# Shaping a nanobody against an iron-dependent repressor

How can a binder cover exposed nonpolar side chains while accommodating the charges around them? That is the problem posed by this site on an iron-dependent repressor from Thermoplasmatales, where phenylalanine, proline, methionine and isoleucine lie among polar and charged residues. All structures and binding outcomes here are computed predictions, not laboratory measurements.

Target sequence: MEITKKERDCIVKIKELSGSFPPRLSDLAVGLNIKPPTAIELLERLERKGLIKKEHGMIILTDNGNNEYSKIMLAHRTYETLLSMSGVSAEDACLQAEKIDYLMEPESMRHVLKSLGSPEKCPHGKPIPKE

Starting nanobody: EVKLVESGGGLVQPGGSLRLSCAASGRTFSKYNMGWYRQTPGKQRDLVAGIAVDGSLRYGDSVKGRFTISRDNTKNTVYLQMNSLKPEDTAVYYCAAYEPDEQGGVNEIYWGQGTQVTVSS

Computed backbone of the complex, before any changes:
Amino acid sequence: MEITKKERDCIVKIKELSGSFPPRLSDLAVGLNIKPPTAIELLERLERKGLIKKEHGMIILTDNGNNEYSKIMLAHRTYETLLSMSGVSAEDACLQAEKIDYLMEPESMRHVLKSLGSPEKCPHGKPIPKE
Amino acid sequence: EVKLVESGGGLVQPGGSLRLSCAASGRTFSKYNMGWYRQTPGKQRDLVAGIAVDGSLRYGDSVKGRFTISRDNTKNTVYLQMNSLKPEDTAVYYCAAYEPDEQGGVNEIYWGQGTQVTVSS
Repeated sequence: MEITKKERDCIVKIKELSGSFPPRLSDLAVGLNIKPPTAIELLERLERKGLIKKEHGMIILTDNGNNEYSKIMLAHRTYETLLSMSGVSAEDACLQAEKIDYLMEPESMRHVLKSLGSPEKCPHGKPIPKE
Repeated sequence: EVKLVESGGGLVQPGGSLRLSCAASGRTFSKYNMGWYRQTPGKQRDLVAGIAVDGSLRYGDSVKGRFTISRDNTKNTVYLQMNSLKPEDTAVYYCAAYEPDEQGGVNEIYWGQGTQVTVSS
């Protein structure tokens, strides 16, 4: 699925805010540091792409939305690991990974991960998603 | 899937107390994050209180200190103890269950049919 950087950030933020219960639009706008009309537009695009649904004012990732999240995290955490092994700080590796993770093909990232020795966790101790 | 049935709603004077119960069907109750939401006409449902599978709690700002959520996994039941009730607490209260996915997200929300709470002088 082709998504923009803003849509990528929105998907990741929804997941982050959904730890025990789904977020509302206002929670998401605050979390992304954007104004509500901007959040509404992003959610409409994600909903048209089938990546979210709305239920009684709550924002929920669909199965396809969760799949996109997993692809983003595979790429993010694989690239972070590559950069960290190459001497880049964990903080800088995370910032660089955020710029491109949503652009990377999952299959290519799995090959990169294998070449790194198939680590189970990224430099921040987060699990790297299996396919 | 889970089926939820709320009880315990009613009419109460301001300052009074009420205890809501939500009975869940099935032995999968312990897998769900459980919550109480409330809704007034024309508005979206608002989180009142939540209790996760790991026991962590969340309360809406307007009810913090007055309401207490608890769960009993042996009885497949979640409770909401409501003290110091105010007219603004008048709403339909819904029990909700979320099944977290392996990455901590919620795939589906299951709802009860709701129970009316009316706080009126």

Numbering runs sequentially along each chain, without an antibody scheme. At the start, the binder's CDR3 loop rests Y98 on target F21 and P22, and I109 on target P22, M58 and I60. Binder D101 and E108 form salt bridges with target K15 and K53 respectively, while the framework meets target R24 and the stretch from E55 to M58. Each variant makes substitutions in the best binder so far, called the reference, and is compared with it.

1. What do N33Y, I51F and Y98D do together? They make a far poorer predicted binder. In the reference, N33 in CDR1 hydrogen-bonds to the backbone of target S20 and lies against F21, which binder I51 in CDR2 only grazes. The model cannot place the variant reliably, so its contacts are unknown. Replacing binder Y98 with a charge beside nonpolar rings is a plausible cost, but no substitution is tested alone.

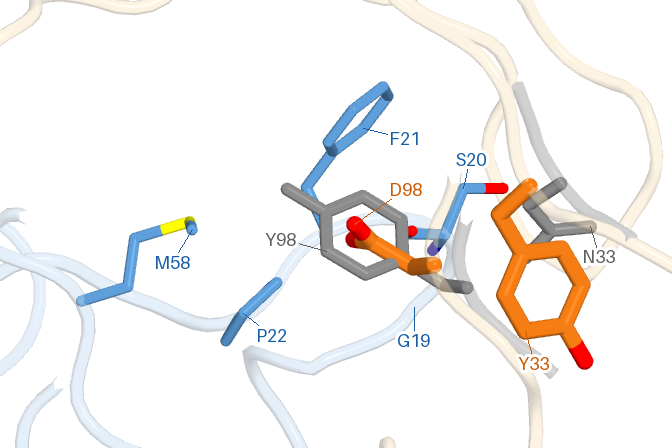
Y98D and N33Y near target S20, F21 and P22, with old side chains in gray, new ones in orange and target residues in blue. Throughout, dashed lines are the polar contacts of just the one model drawn; the text counts only contacts that most of the models share.

2. Does K31R in CDR1 make a difference? Predicted binding is about the same, and the reference stays. Neither side chain holds a lasting contact with the target. Elsewhere, the backbone of binder R45 loses its hydrogen bond to target R24 at no evident cost.

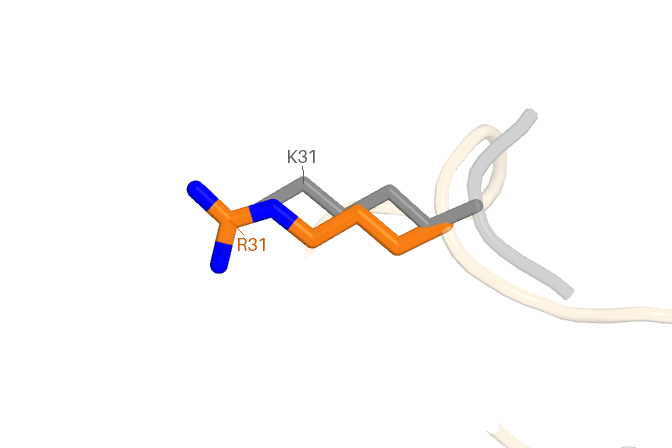
K31R, with no target residue near enough to draw.

3. How does the binder fare with G50I, D101Y and V106W? It is far less likely to bind, by the model, which finds no dependable arrangement for the complex. D101Y removes the charge that pairs with target K15. Binder G50 in CDR2 sits at the edge of target F21, and binder V106 in CDR3 brushes target S18, I60 and L61, so larger residues may crowd these spots. The effects cannot be separated.

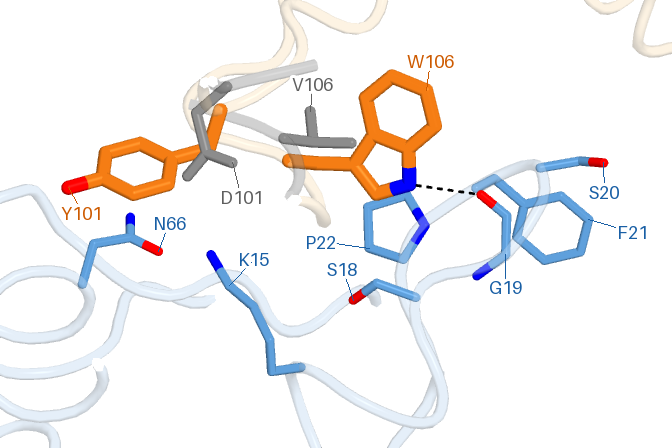
V106W and D101Y with target K15, S18, F21, P22 and N66.

4. What follows from G105N, V106I and N107K in CDR3? The variant is a better predicted binder and becomes the reference. Where glycine only skims target K15, N105 hydrogen-bonds to it and rests against target N66. I106 turns valine's glancing contacts into packing against target P22 and I60. Position 107 exchanges a hydrogen bond to target N66 for one from its backbone to target K53. Elsewhere, binder R58 gains contact with target F21, and binder I109 loses its packing against target M58. Both polar pairing and a closer nonpolar fit may contribute, though the credit belongs to the set.

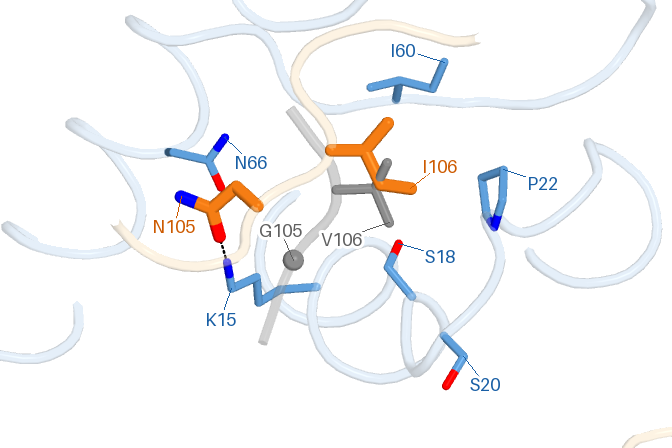
V106I and G105N with target K15, P22, I60 and N66.

5. What about S56T, D101K and E108L? This is a far poorer predicted binder. In the reference, S56 in CDR2 lightly touches target S20, while binder D101 and E108 sit near like charges, target D63 and E55. Removing those acids might relieve repulsion, but it also removes the salt bridge from E108 to target K53. None of the new residues keeps a stable contact, and the lost bridge is only one possible cause.

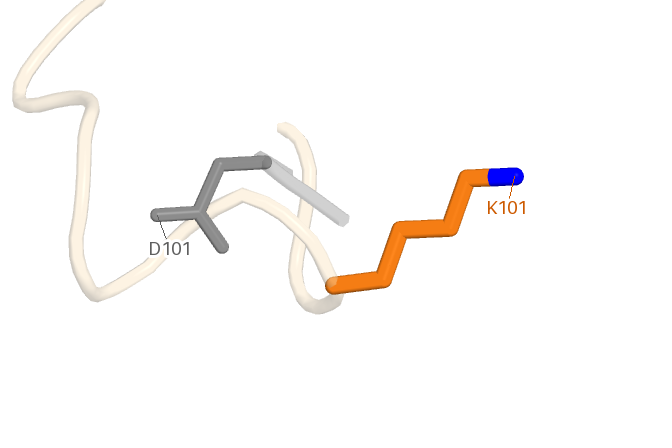
D101K, with the old binder overlaid on the new pose and no target residue near enough to draw.

6. What happens with Y98I in CDR3? By the model, the variant is more likely to bind, and it becomes the reference. Tyrosine contacts target F21 and P22, whereas isoleucine keeps only F21. However, binder I106 now also packs against target F21, and binder N33 against target S20. The smaller side chain may let its neighbours settle closer, outweighing the loss of binder R58's packing against target F21 and binder Q44's hydrogen bond to target G57.

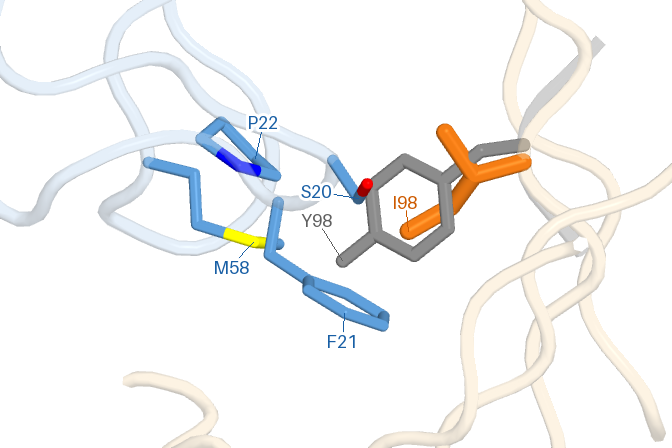
Y98I with target S20, F21, P22 and M58.

7. Does Y32L in CDR1 matter? The variant is about as likely to bind in the model, so tyrosine stays. Neither residue engages the target consistently, which probably explains the indifference.

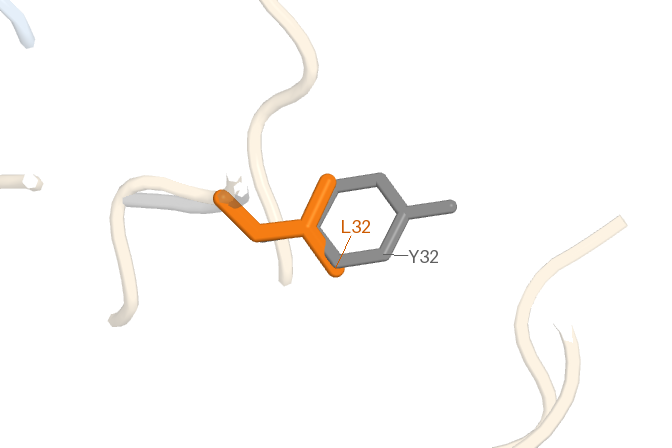
Y32L, with no target residue within drawing range.

8. How does I106D affect the design? It gives a far poorer predicted binder. Isoleucine lies across target F21, P22 and I60, while aspartate retains only P22. Beyond the lost packing, a carboxylate probably pays heavily for shedding water against a surface that offers it no countercharge.

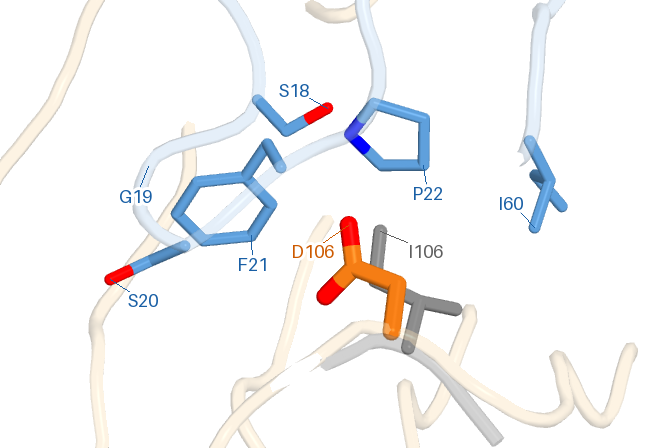
I106D with target F21, P22 and I60.

9. What comes of combining R58L, I106D and I109G? Binding becomes far less likely, by the model, and no reliable complex emerges. In the reference, R58 in CDR2 only grazes target F21, but both isoleucines cover target P22 and I60. I106D is already very damaging alone, so this variant says little about the other substitutions.

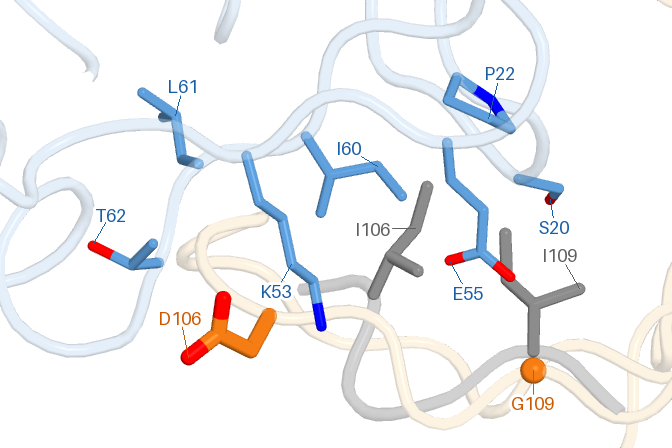
I106D and I109G, overlaid on the earlier design's pose, with target P22, K53, E55 and I60.

10. Where do A52V, I98F and I106N lead? They yield a poorer predicted binder. V52 in CDR2 packs against target S20 and F21, which alanine hardly reaches, and binder F98 adds contact with target P22. Binder N106, however, only skims the patch that isoleucine covers. Losing that nonpolar fit may outweigh the additions, although returning a ring to position 98 could also hurt.

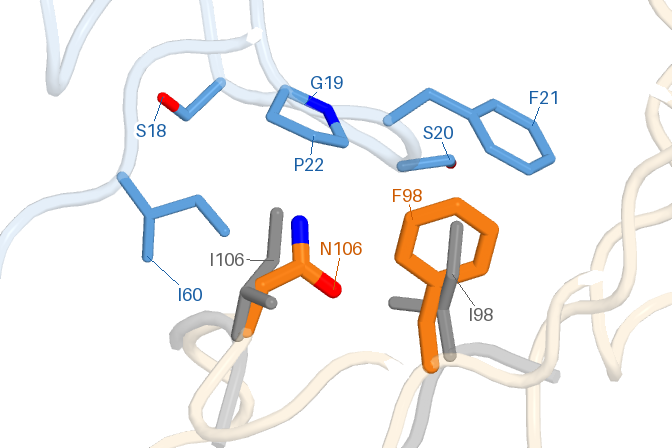
I106N and I98F with target S20, F21, P22 and I60.

11. What does I106Y do? The variant is far less likely to bind, by the model. Tyrosine hydrogen-bonds to the backbone of target S18, G19 and F21 and packs along that stretch, but gives up isoleucine's contact with target I60. The contacts alone do not explain so large a drop. Perhaps the ring fits awkwardly, and its hydrogen bonds merely replace those made with water.

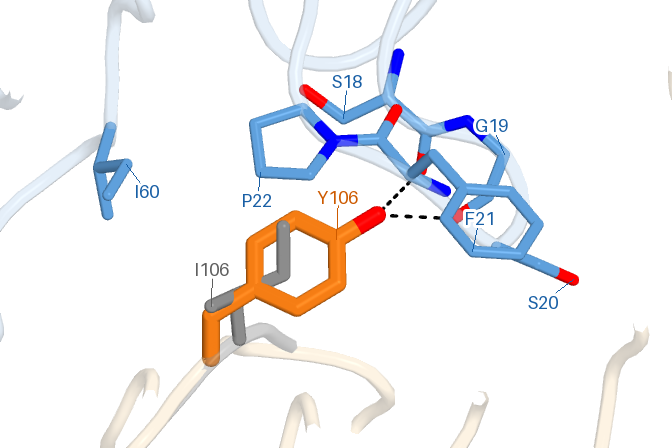
I106Y with target S18, G19, F21, P22 and I60.

12. Do A52T, V53S and R58K in CDR2 shift the balance? Predicted binding is essentially unchanged, and the reference stands. T52 gains packing against target F21, while binder N33 loses its hydrogen bond to target S20, so the two effects may cancel. Binder position 53 still has no regular partner, and 58 remains marginal.

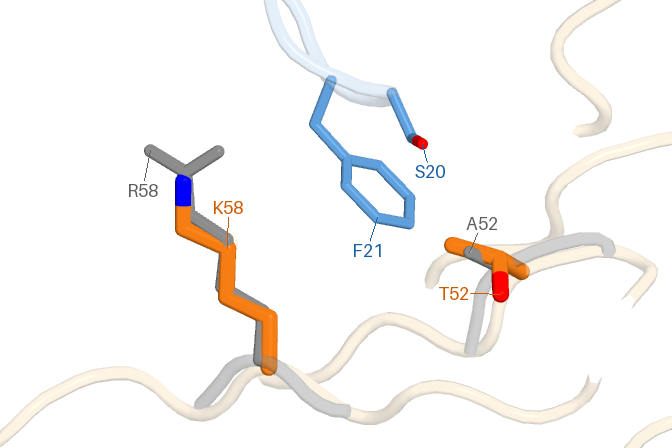
A52T and R58K with target S20 and F21.

13. What is the effect of I51M? The result is a comparable predicted binder, and the substitution is not kept. Flexible methionine, like branched isoleucine, only brushes target F21.

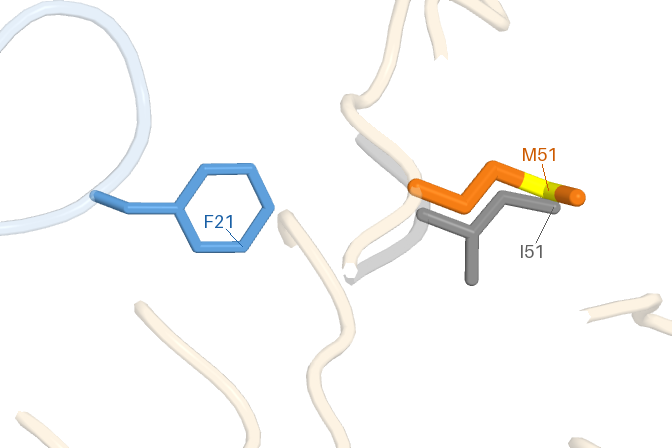
I51M with target F21.

14. How does N105K play out? It makes a poorer predicted binder. Lysine still rests against target N66 but loses the hydrogen bond to target K15. Asparagine's amide can accept a bond from that lysine, whereas another lysine side chain cannot and may be repelled.

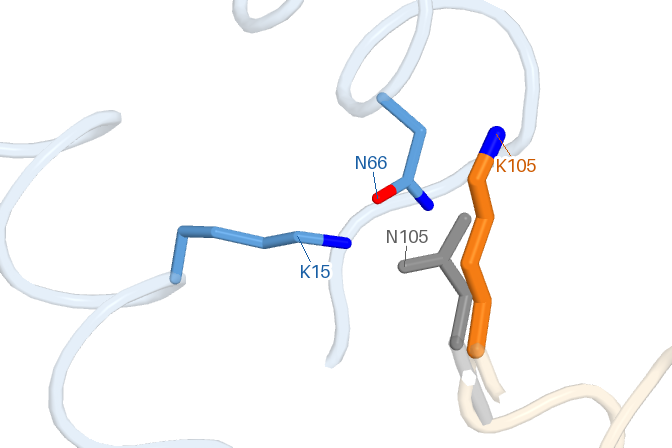
N105K with target K15 and N66.

15. What does I51K bring? The model finds binding about equally likely, so isoleucine stays. Both residues make only slight contact with target F21, suggesting that this position is peripheral enough to tolerate a charge.

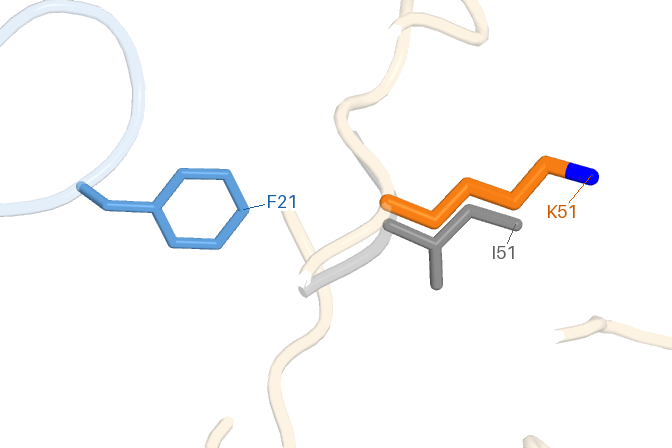
I51K with target F21.

16. What results from N33H, A52T and E102P? The variant is a similar predicted binder and is not carried forward. Like asparagine, H33 hydrogen-bonds to target S20 and lies against S20 and F21. Binder T52 again meets target F21 without evident benefit, and position 102 in CDR3 has no lasting contact either way.

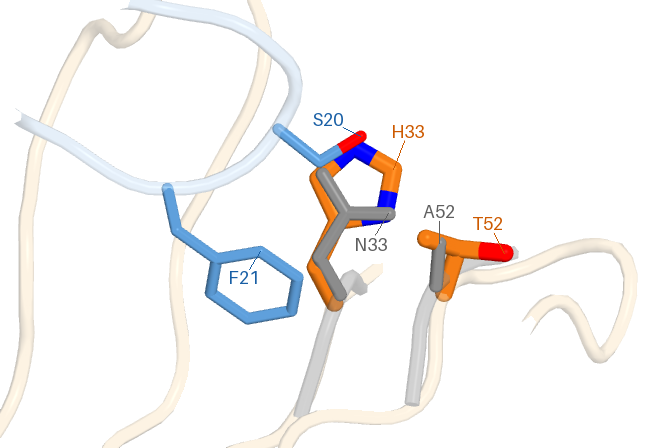
N33H and A52T with target S20 and F21.

The best design overall is variant 6, carrying Y98I, G105N, V106I and N107K. It is a far better predicted binder than the start, and its interface is modelled with confidence.

Final nanobody: EVKLVESGGGLVQPGGSLRLSCAASGRTFSKYNMGWYRQTPGKQRDLVAGIAVDGSLRYGDSVKGRFTISRDNTKNTVYLQMNSLKPEDTAVYYCAAIEPDEQGNIKEIYWGQGTQVTVSS

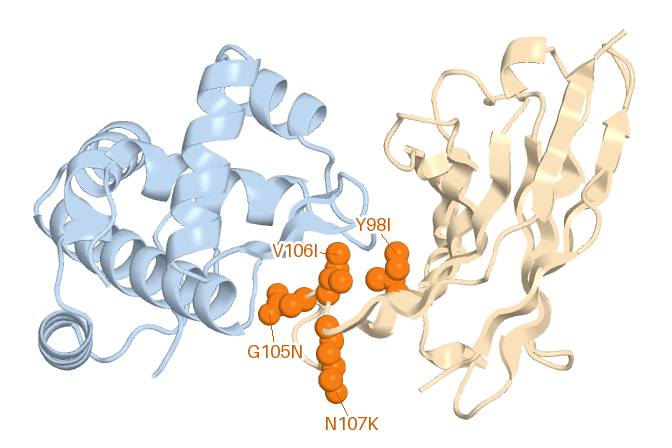
The final complex, with the target in pale blue, the binder in pale orange and side chains that differ from the start as orange spheres.

For this target, the predictions favor branched, nonpolar side chains over its F21, P22 and I60 patch, supplied by binder I98, I106 and I109. At the rim they favor hydrogen-bonding partners: binder N105 for target K15, and asparagine or perhaps histidine at binder 33 for target S20. The framework, never varied here, completes the interface: binder Y37 and W111 cover target M58, binder Q44, R45 and W111 meet target H56, W111 hydrogen-bonds to target E55, and binder D46 pairs with target R24. Binder positions 31, 32 and 51 tolerate the single substitutions tried. The predictions argue against aspartate, tyrosine and probably asparagine at 106, against lysine at 105, and against choosing tyrosine over isoleucine at 98.